Client: The target is a Tol-pal system-associated acyl-CoA thioesterase from Alteromonadaceae: MNIFNIKARVYFEDTDAGGIVYHANYLKYMERARTDWIRNIGVSQQNLLEQSVAFVVKDITLSYKKSAKLDEMLTITCHPLKIGNVSVAIEQQIYNKNDEILVSGLVKIACVDPKLQKPVKIPSSILREMRSDS

The starting binder is a nanobody: EVQLVESGGGLVQPGGSLRLSCAASGFEIIFHWMSWVRQAPGKGLEWIGRIMAWGYTDYNPSLKSLVTISRDNSKNTLYLQMNSLRAEDTATYYCARDSGGGNYLDYWGQGTTVTVSS

The two are predicted to dock like this:
Amino acid sequence: MNIFNIKARVYFEDTDAGGIVYHANYLKYMERARTDWIRNIGVSQQNLLEQSVAFVVKDITLSYKKSAKLDEMLTITCHPLKIGNVSVAIEQQIYNKNDEILVSGLVKIACVDPKLQKPVKIPSSILREMRSDS
Amino acid sequence: EVQLVESGGGLVQPGGSLRLSCAASGFEIIFHWMSWVRQAPGKGLEWIGRIMAWGYTDYNPSLKSLVTISRDNSKNTLYLQMNSLRAEDTATYYCARDSGGGNYLDYWGQGTTVTVSS
């Protein structure tokens, strides 16, 4: 099974004084992976805007096992665990180049109407693409 | 240093139930995908299912109604519950750790043998 992932290098801006990624910045890496995953299944940000929908984070739980350091190349995965009509549960993990797990996350996103700021159903076309890429 | 040790196999009557255990050491199962695989005598490997890092499970469709995978993170132990056992479920059962990408199983236990026979 091929799990969607992206690569990211740890830049100075991502780190604290000790050269280690500040824990909140792992959320940024995970957000890029989710955005690219949605793009990879054929759903652009422009398509979402045209349908007056957006995906927002409902819940994030992270477990930190090992720190990432300046200049390391990270792999950030995105694996949908459950694709509902309104929300998606996604497992996201971050590995270093030696395939050691650094951070594990359970991320739940929900589909909303950004103008009304209310939950809405995921459009059928998007839902079909998400489920075919399981 | 990574070790997986299965237990709980043995002889069971058709229609019976059995729970297998897999004790893990050298790593924490909570961070990994863990699988059960079996091999019937003279046959190839058959993947049974897996439990993923946050507790979600995925099963071989042909076995889904017969098995349940669970874990106890405090004991670092993986379980396979099997119900309504049949003669064709006779096999050596292995637990294994998935690689980080889910592309292959990188560490295996020695296996435990289940025999379903009257």
């Amino acid at each position: 099974m091929n799990i969607f992932n992206i690569k990211a290098r740890v830049y100075f801006e991502d780190t604290d004084a000790g050269g280690i990624v500040y824990h909140a910045n792992y959320l940024k890496y995970m957000e890029r992976a989710r955005t690219d995953w949605i793009r990879n299944i054929g759903v652009s940000q422009q398509n979402l805007l045209e349908q007056s929908v957006a995906f927002v984070v409902k819940d994030i739980t992270l477990s930190y096992k090992k720190s990432a350091k300046l200049d390391e190349m990270l792999t950030i995965t995105c694996h949908p665990l459950k694709i509902g009509n309104v929300s998606v549960a996604i497992e996201q993990q971050i590995y270093n180049k030696n395939d050691e797990i650094l951070v594990s996350g359970l991320v739940k996103i929900a589909c909303v109407d950004p103008k009304l700021q209310k939950p809405v159903k995921i459009p059928s076309s998007i839902l079909r693409e998400m489920r075919s890429d399981s | 240093e990574v070790q997986l040790v299965e237990s709980g196999g043995g002889l069971v009557q058709p229609g019976g139930s059995l729970r297998l255990s897999c004790a893990a050491s050298g790593f924490e199962i909570i961070f990994h995908w863990m699988s059960w695989v079996r091999q019937a005598p003279g046959k190839g490997l058959e993947w049974i299912g897996r439990i993923m890092a946050w507790g979600y499970t995925d099963y071989n469709p042909s076995l889904k109604s017969l098995v349940t995978i669970s874990r106890d993170n405090s004991k670092n132990t993986l379980y396979l519950q099997m119900n309504s056992l049949r003669a064709e479920d006779t096999a050596t059962y292995y637990c294994a750790r998935d690689s980080g990408g889910g592309n292959y199983l990188d560490y295996w236990g020695q296996g435990t043998t289940v025999t379903v026979s009257s």

Where do they meet?

Consultant: Mostly on the target's strands. With each chain numbered sequentially, binder F31 in CDR1 lies against target S63, K65, I101 and S104, while W33 hydrogen-bonds to target E91. In CDR2, M52 and Y56 meet target L81, and W54 covers target S104 to L106. All structures and binding effects here are inferred by computation rather than observed.

Client: For the first candidate, could you check whether the binder change A53H gives the target a stronger partner than the start?

Consultant: No, a weaker one is predicted. A53 hydrogen-bonds through its backbone to target E91, and with histidine the binder has no reliable placement. The ring may be too bulky here.

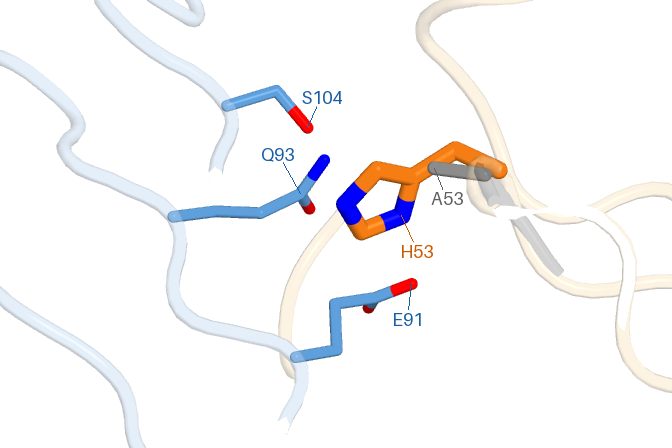
A53H overlaid on the earlier pose, with the old side chain gray, the new one orange and target E91, Q93 and S104 blue. Here and below, any dashes link polar atoms that lie close in one sampled model; the description keeps to bonds found in a majority of the models.

Client: In which direction does W54F shift affinity?

Consultant: Neither; predicted affinity is about the same, so the start remains the running best. Tryptophan hydrogen-bonds to target S104 and the G105 backbone. Phenylalanine loses those bonds and target S63, and binder F31 loses target I101 and S104. However, the new ring still covers target T61 and S104 to L106 and adds E91, which may compensate.

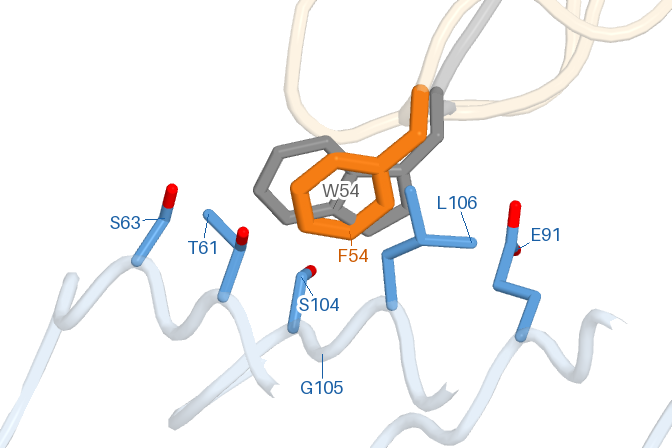
W54F beside target T61, S63, E91 and S104 to L106.

Client: Tell me whether Y56E affects binding.

Consultant: It seems to: predicted binding weakens. Tyrosine rests against target L81 and K82, whereas the glutamate candidate cannot be placed with confidence. A negative charge near K82 apparently cannot replace the ring's packing.

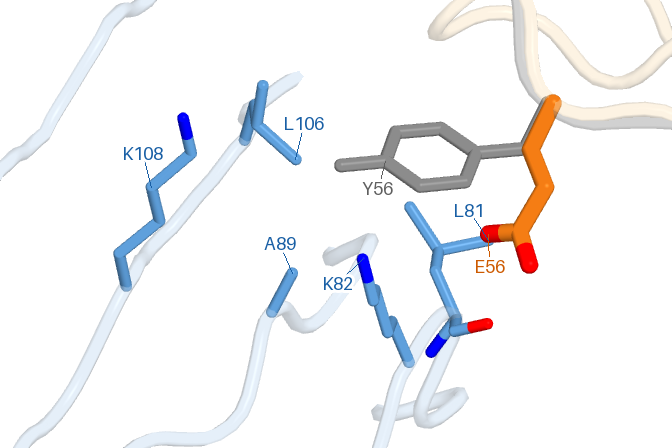
Y56E overlaid on the earlier pose, near target L81, K82 and L106.

Client: How would you describe the impact of Y56K?

Consultant: Negative, the predictions suggest. Lysine also leaves no dependable pose. Since both charges fare worse, the likelier problem is losing the aromatic surface against target L81 and K82.

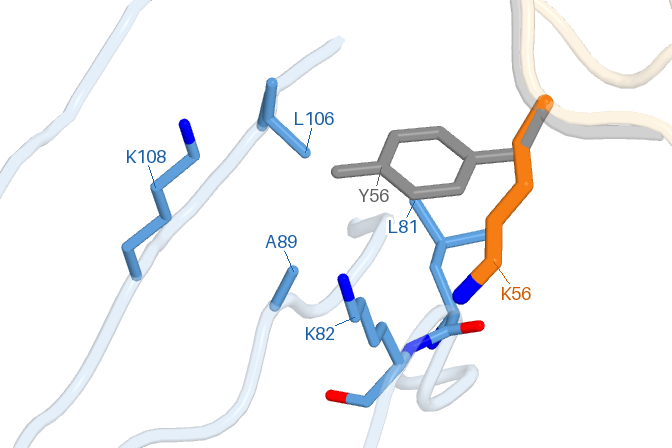
Y56K overlaid on the earlier pose, near target L81, K82 and K108.

Client: What's W54Y likely to do to binding?

Consultant: It is expected to diminish it. Tryptophan's packing and hydrogen bonds around target S104 give way to an uncertain placement. Since phenylalanine is tolerated, tyrosine's extra hydroxyl may be crowded or buried without a partner.

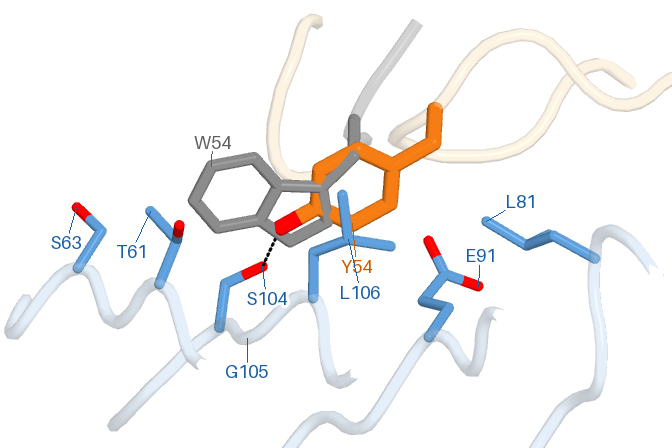
W54Y among target T61, S63, E91 and S104 to L106.

Client: Does W54M make a stronger partner than the running best?

Consultant: No, a weaker one, as modelled. No clear pose emerges. Flexible methionine probably cannot reproduce the flat face that tryptophan lays across target T61 and S104 to L106.

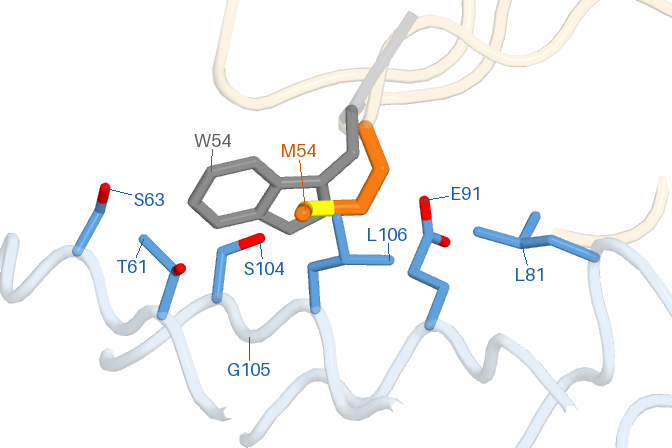
W54M overlaid on the earlier pose, with target T61, S63 and S104 to L106.

Client: Predict which way G101L shifts affinity.

Consultant: Upward; computed affinity rises, and this becomes the running best. Glycine in CDR3 only grazes target M1 and I3, while leucine settles against target Y95. A nonpolar side chain on that aromatic ring plausibly extends the buried surface.

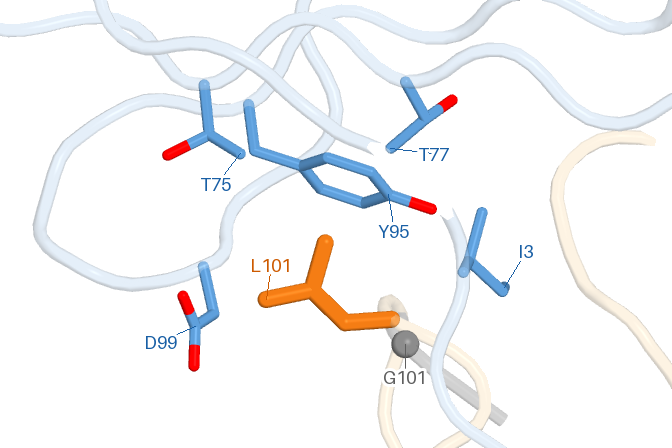
G101L with target I3, T75 and Y95.

Client: Does W33L affect how the binder binds?

Consultant: It appears to: modelled binding weakens greatly. W33 contacts target M1, I3, H79 and E91 and hydrogen-bonds to E91. With leucine, the binder's position becomes unreliable, probably because both the broad ring and its hydrogen-bond donor are gone.

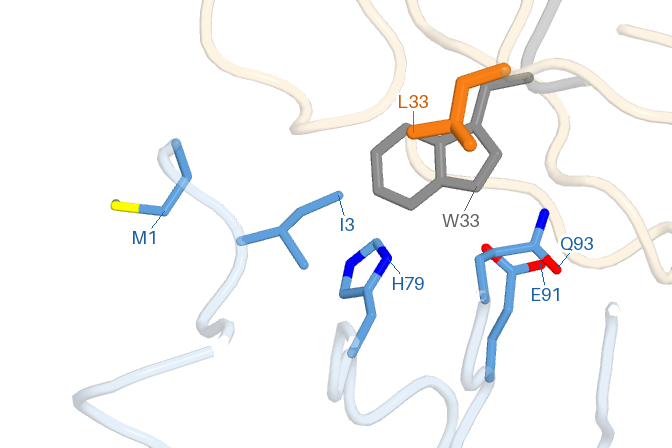
W33L among target M1, I3, H79 and E91.

Client: What impact does R50S have?

Consultant: A strongly negative one is predicted. R50 in CDR2 only brushes target M1, yet serine leaves no convincing pose. The contacts don't explain a loss this large.

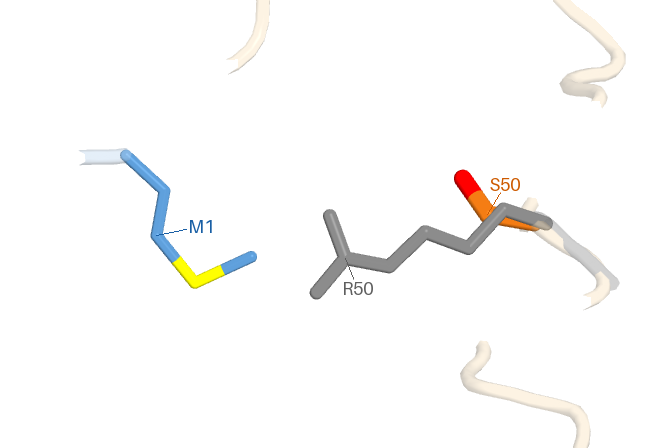
R50S overlaid on the earlier pose, near target M1.

Client: What is Y56I likely to do?

Consultant: Diminish predicted binding sharply. In the running best, Y56 spans target L81, K82, A89 and L106, while the isoleucine candidate has no trustworthy placement. Being hydrophobic seems insufficient on this largely nonpolar patch, so the ring's reach and shape probably matter.

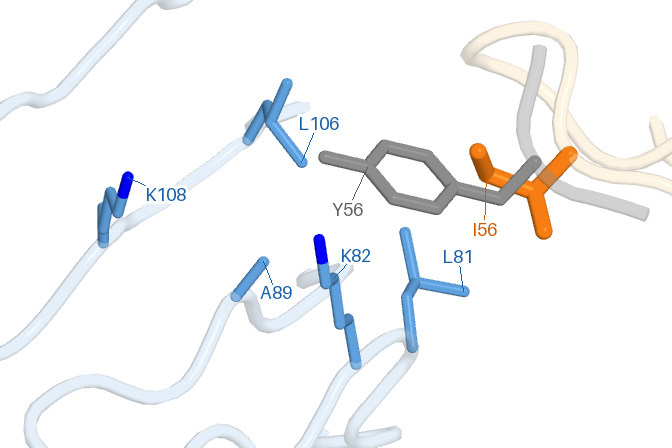
Y56I beside target L81, K82, A89 and L106.

Client: Could you check whether A53S gives the target a stronger partner?

Consultant: No, a much weaker one is expected. Alanine now lightly touches target E91, Q93 and S104, and serine leaves the pose unresolved. Taken with histidine, this suggests a snug spot that suits a small, nonpolar side chain.

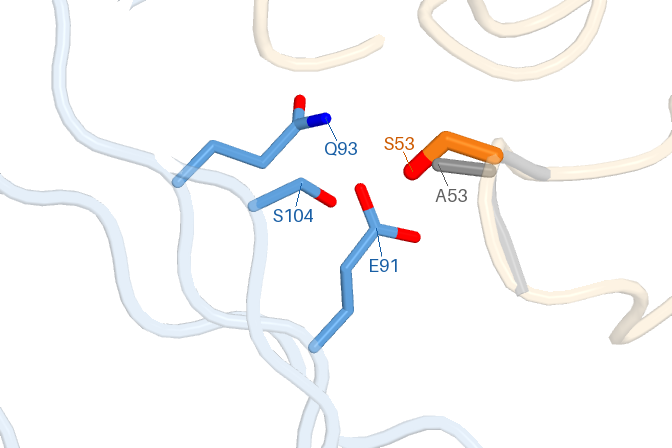
A53S overlaid on the earlier pose, with target E91, Q93 and S104.

Client: Which way does G102R move affinity?

Consultant: Upward in the predictions, so it joins G101L in the running best. Glycine only skims target M1 and I3, whereas arginine forms a salt bridge with target D99. Binder L101 also gains target T75, though binder W33 loses target M1 and binder G100 loses its backbone hydrogen bond to target Y95. The charge pair and new packing presumably outweigh those losses.

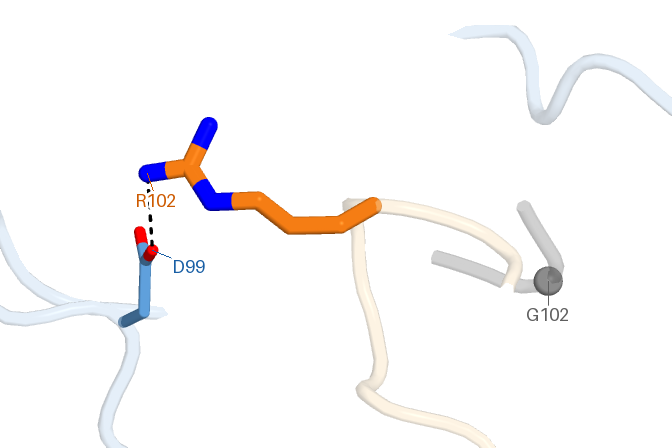
G102R near target D99, with the old binder overlaid on the new pose.

Client: Tell me whether F31V affects binding.

Consultant: It seems to: computed binding weakens. Valine keeps the backbone hydrogen bond to target Q93 and still meets K65 and I101, but loses S63 and S104. It is probably too short to fill the ring's space.

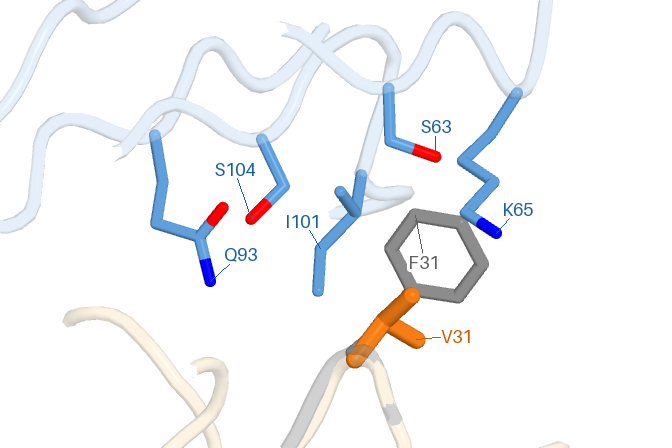
F31V among target S63, K65, Q93, I101 and S104.

Client: How would you describe the effect of L101Q?

Consultant: Negative, by prediction. Glutamine stays against target Y95 and gains a hydrogen bond to D99, but gives up T75. Leucine's nonpolar packing appears to be worth more than that bond.

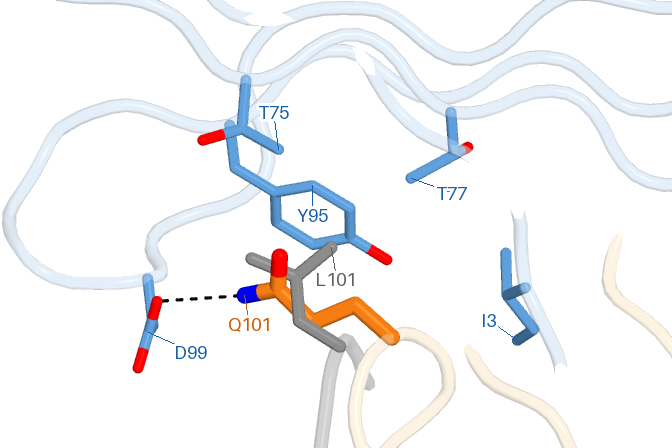
L101Q with target T75, Y95 and D99.

Client: What's I30R likely to do to binding?

Consultant: It is predicted to enhance it, and the change is carried forward. Isoleucine in CDR1 makes no lasting target contact, while arginine hydrogen-bonds to target S63. Its length and polar tip likely reach a partner that isoleucine cannot use.

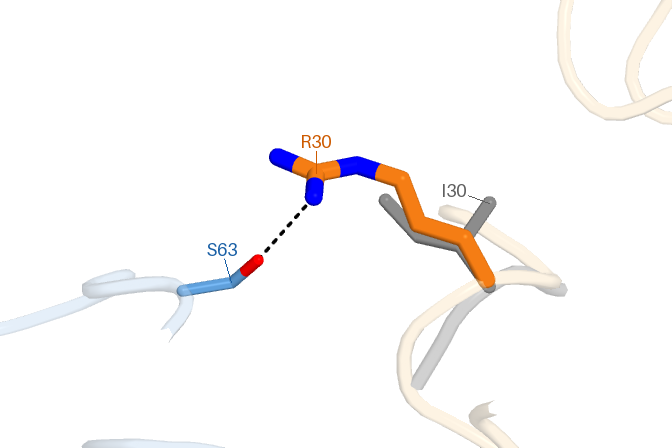
I30R beside target S63.

Client: Does F31E give a stronger partner than the running best?

Consultant: No, a far weaker one is predicted. Phenylalanine nestles among target S63, K65, I101 and S104, but glutamate yields no credible pose. As with valine, losing the ring probably hurts, and burying a charge may add to the cost despite nearby K65.

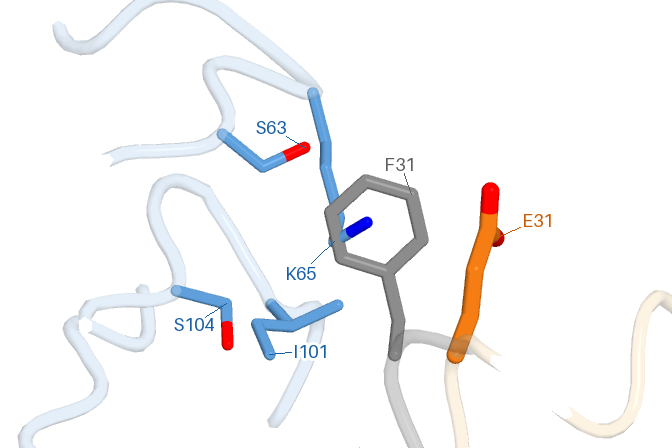
F31E among target S63, K65, I101 and S104.

Client: Which design comes out best overall?

Consultant: The one carrying I30R, G101L and G102R: EVQLVESGGGLVQPGGSLRLSCAASGFEIRFHWMSWVRQAPGKGLEWIGRIMAWGYTDYNPSLKSLVTISRDNSKNTLYLQMNSLRAEDTATYYCARDSGLRNYLDYWGQGTTVTVSS

Its predicted binding is far better than the start's, with moderate confidence in the modelled interface.

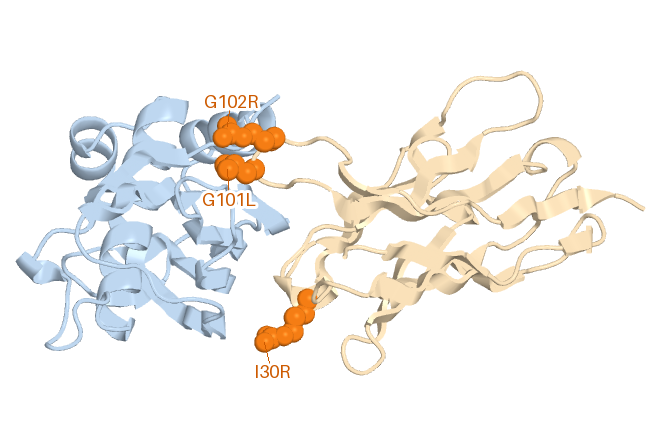
The final complex, with the target pale blue, the binder pale orange and the side chains changed by I30R, G101L and G102R as orange spheres.

Client: What does this target want from a binder?

Consultant: The predictions favor an aromatic core: binder F31 against target S63, K65, I101 and S104; W33 against target I3 and H79, bonded to E91; W54 across target T61 and S104 to L106; and Y56 on target L81 and L106. Phenylalanine serves about equally at binder position 54.

Around that core, they favor arginine at 30 to reach target S63, leucine at 101 to cover target T75 and Y95, and arginine at 102 to pair with target D99. They also favor keeping the binder's small A53 and its R50, whose role is unexplained. They argue against trading core rings for aliphatic or charged side chains, against tyrosine at 54, and against polar replacements at 53 or 101.